Substitutions in a minibinder against an outer membrane beta-barrel protein

The target is an outer membrane protein beta-barrel domain-containing protein from Gammaproteobacteria.

Target sequence: MKRTILASIFGALSLNTFAASPSYDFVKAGYVQADIEDAGDFEPSGFQIQGFKSLNENVYLTGRYGQLGEDVSGVDIDLDYASAGVGYRYGLTQNTDFFGEVTYEYVNIDVELDSISGEDDNGYGITAGIRSMLSEQFELRGAIRYIDIEDDETAFEIGADYFFTPQFSFGATYVIANDVDLLGVSARYTF

Starting binder sequence: SIKKYPVRLYKRVLKEHEEEKKKLHHHHYREEYMELQQVKDVLYDLLRNFYGDDADAVIAAAN

Backbone model:
């Protein structure tokens, strides 16, 4: 037990060190631009923050908040969105995970006019995807996201992060939905 | 779809615009009426871009 267990523990630690699995302990913040089909002059952009926190080896928390806006003919139109929920990761290989998430989803649209309250709505989201550390410095991910707020929508996401250090990275994400594409760039801190 | 959220906002603006129109006979609400009209027109133009000839039907069906 003593030598065999210690060798197994050391082997597992060594594998984790070299074939690092993706982290679910990070925050990121960045810039997002939406390209909405048939939007005319309305191409909202703004910021997004996103956070992940592991609860145990498999279960994690996830949260996201973004605010996109634009001035159209002197009228400021703002879109806010938030999600929060739980996810489950499953190791497919030493460096590649399957993950699934269920989230509460919230959206608001308003104009900056004191006499008008914005319009909001909520619903739920289900996400399934793959996240892989292609190297110690490069994470690639792809996912399908189903969101049901009033109507349902399916979106495809692809993203990548480059790690300058084990903690600090820069990344990009592209999301394809029925009538909108999102392009985001972000800085990430992994803890 | 992201295109639906402006529909509900437009209907709220339209409702407030009509309420402010009733107040025009009281003289001191003209500024707010004109601001609401500007917002209404911008949102309607956006909805016409989104839905084309179907925009009025989509607006009517929403609640």
């Amino acid at each position: 037990m003593k030598r065999t267990i210690l060798a197994s523990i050391f082997g597992a630690l060594s594998l984790n060190t070299f074939a690092a699995s993706p982290s679910y302990d990070f925050v990121k913040a960045g810039y997002v631009q939406a390209d909405i089909e048939d939007a005319g002059d309305f191409e909202p952009s703004g910021f997004q923050i996103q956070g992940f926190k592991s609860l145990n080896e498999n279960v994690y928390l996830t949260g996201r908040y973004g605010q996109l806006g634009e001035d159209v003919s002197g009228v400021d139109i703002d879109l806010d969105y938030a999600s929060a929920g739980v996810g489950y990761r499953y190791g497919l290989t030493q460096n590649t995970d399957f993950f699934g998430e269920v989230t509460y989803e919230y959206v608001n649209i308003d104009v900056e006019l004191d006499s008008i309250s914005g319009e909001d709505d909520n619903g739920y989201g289900i996400t399934a995807g793959i996240r892989s550390m292609l190297s110690e410095q490069f994470e690639l991910r792809g996912a399908i996201r189903y969101i049901d707020i009033e109507d349902d929508e399916t979106a495809f996401e692809i993203g990548a992060d480059y790690f300058f250090t084990p903690q600090f990275s820069f990344g990009a994400t592209y999301v394809i939905a029925n009538d909108v594409d999102l392009l985001g760039v972000s800085a990430r801190y992994t803890f | 779809s992201i295109k639906k959220y402006p529909v509900r906002l437009y209907k709220r603006v339209l409702k407030e615009h009509e309420e402010e129109k009733k107040k025009l006979h009281h003289h001191h609400y003209r500024e707010e009426y004109m601001e609401l009209q500007q917002v209404k027109d911008v949102l309607y133009d956006l909805l016409r871009n989104f839905y084309g000839d179907d925009a009025d039907a989509v607006i009517a069906a929403a609640n």

All structures and outcomes below are computed predictions, and none has been measured in an experiment.

1. The first mutant carried Ser1→Tyr/Leu36→Thr. Binder Ser1 had hydrogen-bonded to target Asp179, while Leu36, on the second helix, had rested against target Leu113 and Ile116. The pair ranked worse than the start, which remained the working design. No reliable bound arrangement emerged, so neither substitution could be singled out.

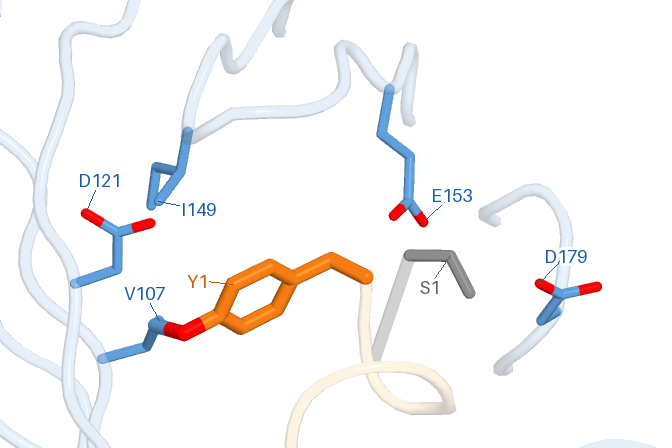
Ser1→Tyr near target Asp121, Ile149 and Asp179, with the old side chain in gray, the new one in orange and target residues in blue. Throughout, dashed lines are the polar contacts of just the one model drawn; the text goes by what most predictions agree on, which may be fewer bonds.

2. Leu46→Tyr changed a second-helix residue that touched target Ala39 and Phe42. This substitution was expected to reduce affinity. The binder could not be placed with confidence, so a poor fit for the larger, more polar ring was only a possible explanation.

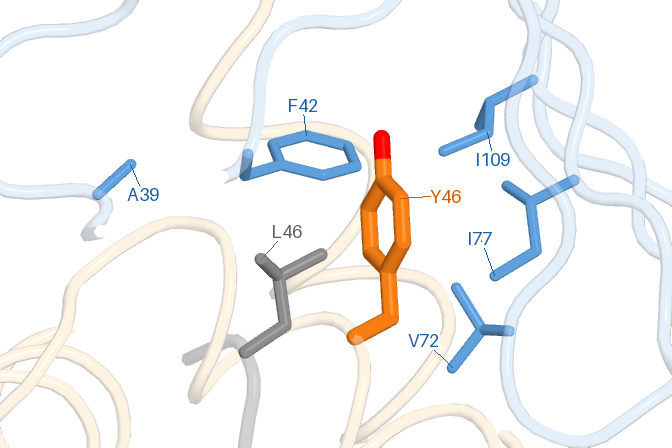
Leu46→Tyr with target Ala39, Phe42 and Ile77.

3. Val42→Met/Leu46→Ile altered neighboring turns of the second helix, where the valine met target Val72 and Val75 and the leucine met target Ala39 and Phe42. The mutant ranked worse. Its position on the target was uncertain, but since both replacements were hydrophobic, side-chain shape probably mattered at one or both sites.

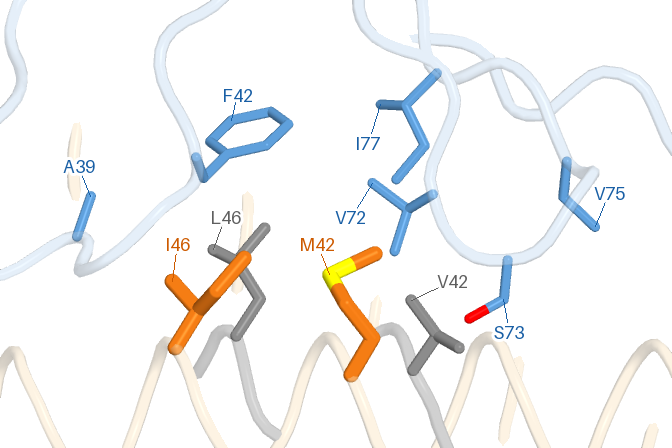
Val42→Met/Leu46→Ile beside target Ala39, Phe42, Val72 and Val75.

4. On the first helix, Tyr5→Arg replaced a ring that lay against target Val107, Ile109 and Asp121. The mutant ranked far better and became the working design. Arg5 kept both hydrophobic contacts and formed salt bridges with target Asp121 and Glu150, while binder Arg12 picked up target Ile116. Arginine likely suited this spot because its carbon chain could cover the nonpolar strand residues as its charged tip reached the adjacent acids.

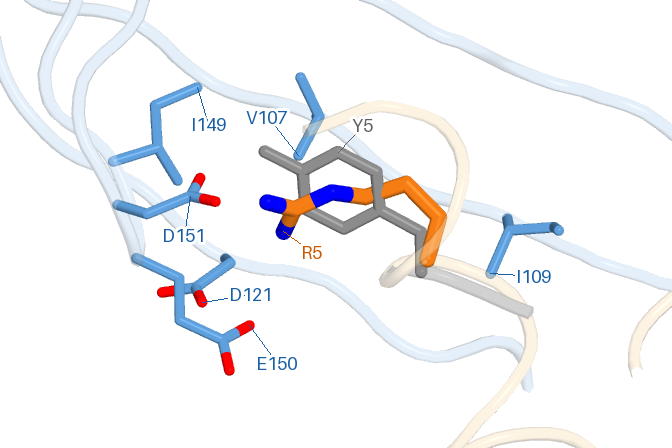
Tyr5→Arg among target Val107, Ile109, Asp121 and Glu150.

5. Pro6→Phe changed the next residue along, whose only target partner was Ile109. It was expected to enhance affinity and was carried forward. The ring reached target Phe42 and Ile77 as well as Ile109. Covering more of this hydrophobic patch probably outweighed losses elsewhere, including a salt bridge from binder Arg8 to target Asp121.

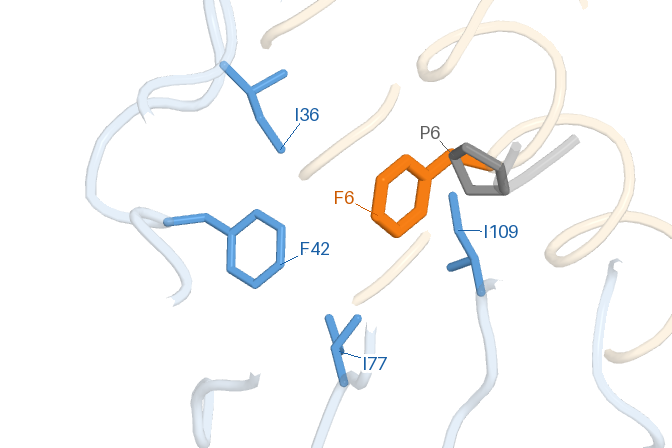
Pro6→Phe with target Ile36, Phe42, Ile77 and Ile109.

6. Arg5→Leu/Arg12→Lys exchanged two first-helix arginines, the former paired with target Asp121 and Glu150 and the latter with target Glu119. The combination ranked worse than the working design. Lys12 preserved its salt bridge and its hydrogen bonds to the target backbone, whereas Leu5 kept the hydrophobic contacts but neither salt bridge. That suggested position 5 as the cause, though this mutant could not separate the two.

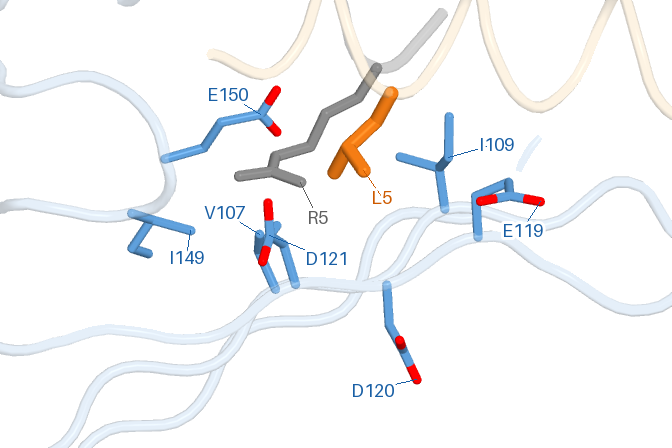
Arg5→Leu near target Val107, Ile109, Asp121 and Glu150.

7. Glu20→Val/Val39→Ala made one substitution in each helix. Binder Glu20 had no lasting contact with the target, and Val39 touched target Val75 and Val111. This mutant ranked better, and both substitutions joined the working design. Val20 also lacked a consistent partner, and the new alanine retained only Val75. Elsewhere, binder Arg12 and Glu16 settled against target Glu119 and Ser115, respectively. These small shifts did not clearly explain the gain, and neither substitution could take the credit alone.

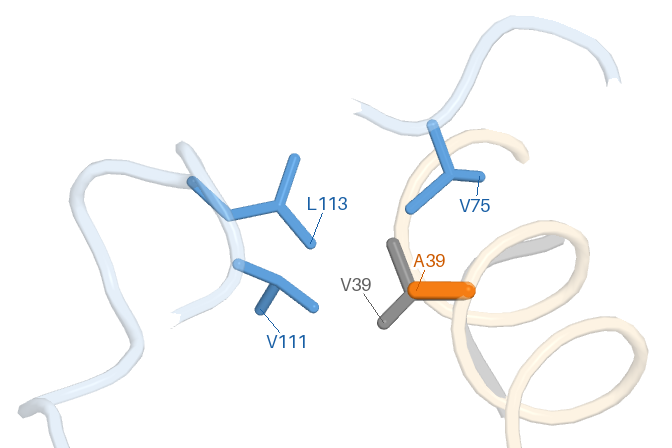
Val39→Ala beside target Val75, Val111 and Leu113.

8. Arg5→Leu came next on its own, replacing the side chain that bridged target Asp121 and Glu150. The substitution was expected to reduce affinity. Leucine touched target Val107, Ile109, Glu119 and Asp120 but could form no salt bridge. With binder Arg12 unchanged, this was more direct evidence that nonpolar contact alone did not make up for the charge at position 5.

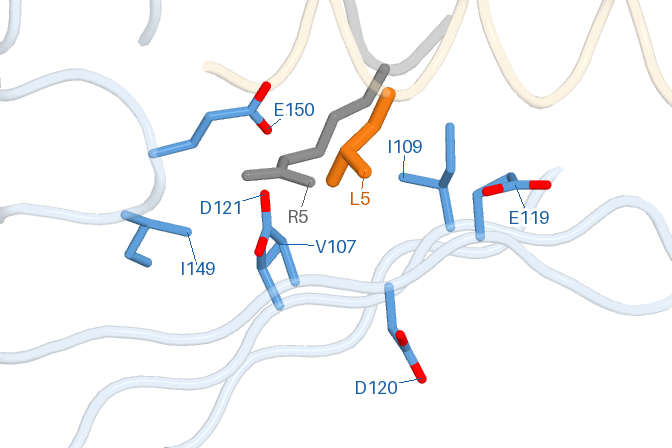
Arg5→Leu with target Val107, Ile109, Glu119, Asp120 and Asp121.

9. In Glu16→Leu/Val42→Phe, the original glutamate lay against target Ser115 and Ile116, and the valine against target Val72 and Val75. The result ranked far worse. Leu16 kept only Ile116, while the new ring met target Phe42, Val72 and Ile77 but missed Val75. Binder Gln38 also lost its hold on target Ser73 and Val75. The bulky ring may have displaced the second helix, although its effect was not isolated.

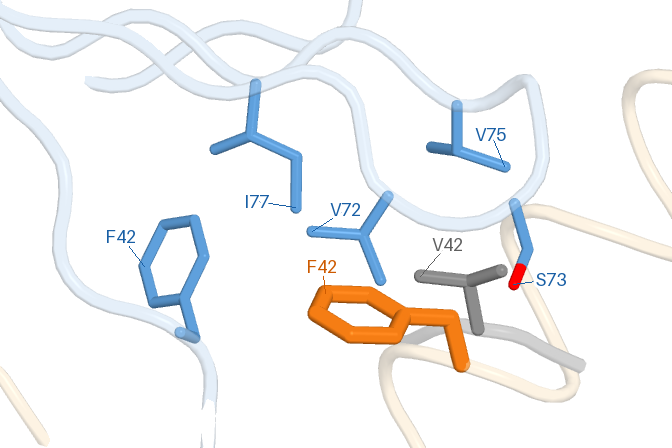
Binder Val42→Phe among target Phe42, Val72, Val75 and Ile77.

10. Arg5→His put an imidazole ring where arginine spanned target Val107, Ile109, Asp121 and Glu150. It ranked worse. Histidine touched target Val107, Ile109 and Glu119 without forming salt bridges, presumably because it is shorter and mostly uncharged at neutral pH.

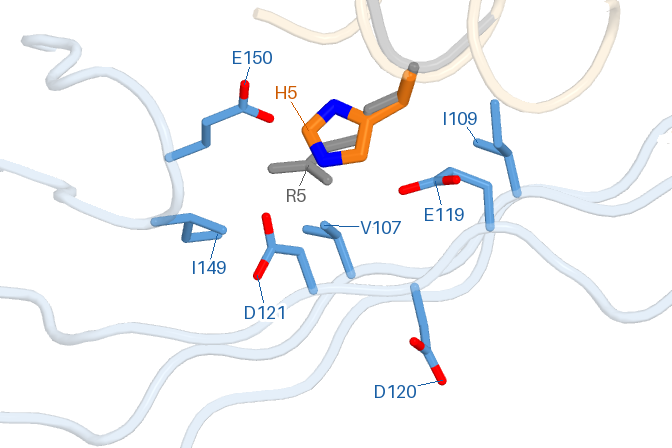
Arg5→His near target Val107, Ile109, Glu119, Asp121 and Glu150.

11. Glu32→His altered a second-helix residue that hydrogen-bonded to target Ser115. Predicted affinity was essentially unchanged, and the working design kept its glutamate. Histidine bonded to the same serine, suggesting that this loop contact did not depend on a negative charge.

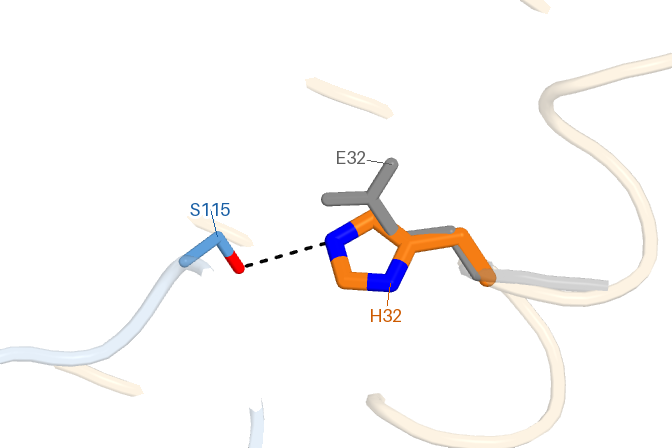
Glu32→His beside target Ser115.

12. Leu9→Lys changed a first-helix side chain that sat on target Ile109 and Asp110. The mutant ranked worse. Lysine still touched Ile109 and hydrogen-bonded to the target backbone at Ile109 and Ser117. The binder's first three residues gained hydrogen bonds to target Asp179, while Ser1 and Lys4 lost their bonds to target Asp151. The new bonds probably failed to repay the cost of placing a charge against a hydrophobic surface.

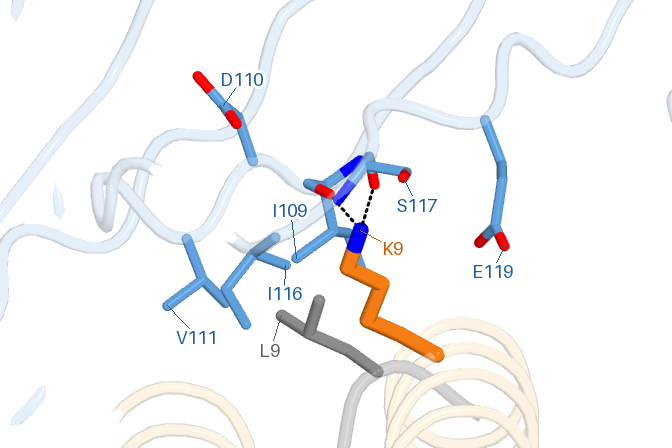
Leu9→Lys with target Ile109, Asp110 and Ser117.

13. Leu36→Phe enlarged the second-helix residue facing target Leu113 and Ile116. This was expected to reduce affinity. The ring kept both partners, but binder Glu16 lost contact with target Ser115, as did binder Glu35 with target Leu113. The added bulk may have nudged this target loop away.

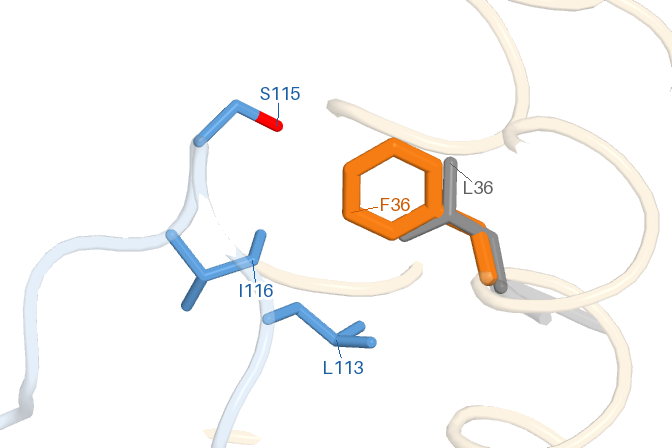
Leu36→Phe next to target Leu113, Ser115 and Ile116.

14. Arg5→Pro returned to the arginine lying across target Val107 and Ile109 and paired with Asp121 and Glu150. Proline ranked worse. It touched only target Ile109 and Asp121, and although binder Ser1 gained backbone hydrogen bonds, Ile2 lost target Ile36 and Val180. The small, neutral ring likely lacked both the reach and the charge for this site.

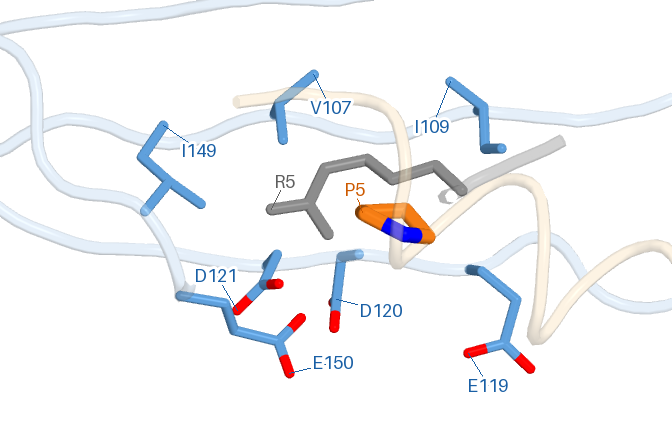
Arg5→Pro among target Val107, Ile109, Asp121 and Glu150.

15. Arg5→Trp/Arg8→His replaced two first-helix arginines that shared target Glu150, with Arg5 also bridging to target Asp121 and Arg8 to target Glu119. Together the substitutions were expected to reduce affinity. Trp5 covered target Val107, Ile109 and Ile149, and His8 touched Glu119 and hydrogen-bonded to Glu150. Neither made a salt bridge, a plausible handicap on such an acidic surface, though their separate effects were unknown.

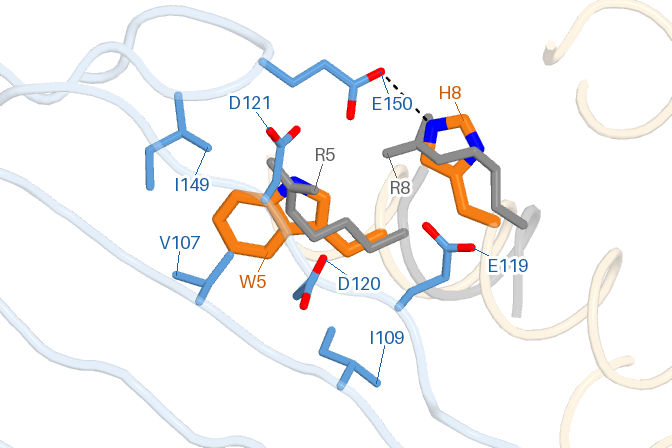
Arg5→Trp/Arg8→His with target Glu119, Asp121, Ile149 and Glu150.

16. Phe6→Leu put a smaller hydrophobic residue in place of the ring touching target Phe42, Ile77 and Ile109. The mutant ranked worse. Like the original proline, leucine reached only Ile109. This suggested that phenylalanine's advantage came from spanning the patch, beyond any effect of removing proline from the helix.

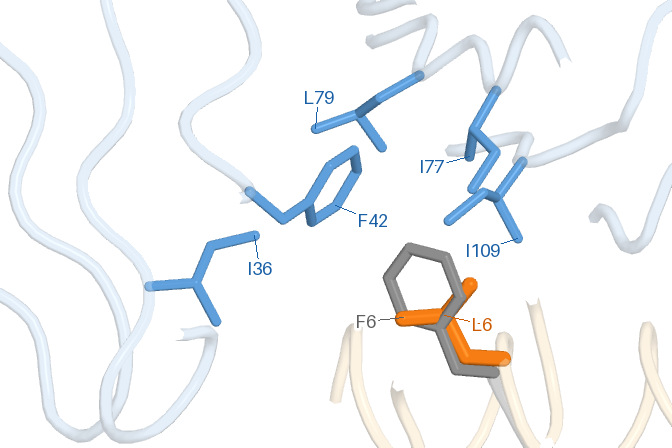
Phe6→Leu near target Phe42, Ile77 and Ile109.

17. Leu43→Tyr changed a second-helix residue resting on target Val111. It was expected to reduce affinity sharply. Tyrosine kept Val111 and added target Ile77, but binder Ala39 lost target Val75, and binder Leu9 traded target Asp110 for Glu119. A large ring with a polar hydroxyl may have fitted poorly here, though the contacts alone did not account for the size of the drop.

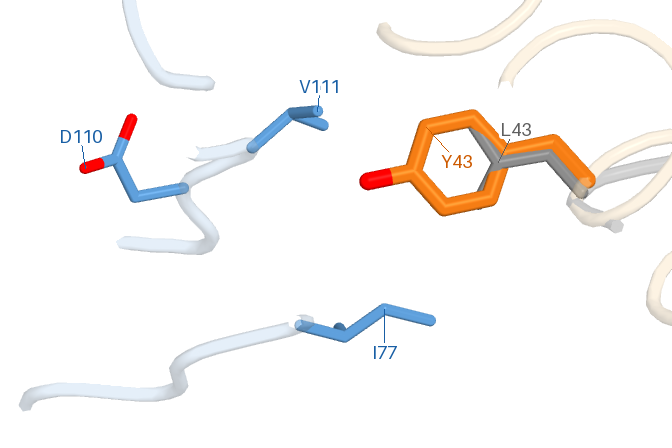
Leu43→Tyr beside target Ile77, Asp110 and Val111.

The best design overall was mutant 7, which carried Tyr5→Arg/Pro6→Phe/Glu20→Val/Val39→Ala. It ranked far better than the start, and its interface was predicted with confidence.

Final binder sequence: SIKKRFVRLYKRVLKEHEEVKKKLHHHHYREEYMELQQAKDVLYDLLRNFYGDDADAVIAAAN

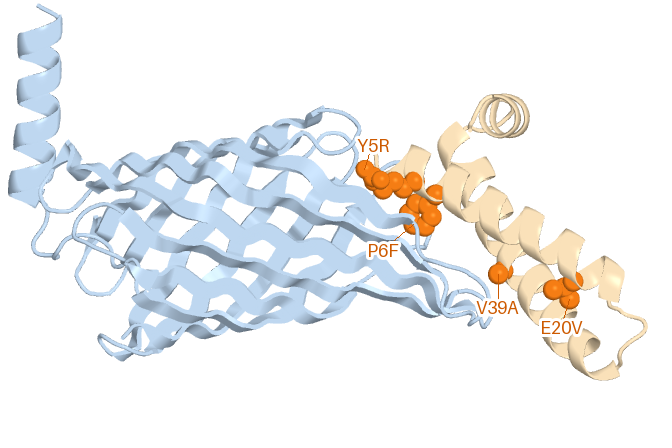
The final complex, with the target in pale blue, the binder in pale orange and side chains that differ from the start as orange spheres.

For this target, the predictions favor a first helix that combines positive charge with hydrophobic reach. Binder position 5 did best with arginine, which covered target Val107 and Ile109 while pairing with Asp121 and Glu150. Position 6 did best with phenylalanine, which spanned target Phe42, Ile77 and Ile109, and position 9 preferred leucine to lysine. Around them, binder Lys3, Lys4, Arg8 and Arg12 supplied further salt bridges to the target's acidic residues.

On the second helix, the predictions favor modest aliphatic side chains at binder Leu36, Val42, Leu43 and Leu46, along with Ala39, although positions 39 and 42 were only changed alongside others. Position 32 accepted either glutamate or histidine as a partner for target Ser115. The changes to avoid are removing the charge at position 5, shrinking position 6, adding a positive charge at position 9, and putting aromatic rings at positions 36, 43, 46 and probably 42, even when a ring makes extra contacts.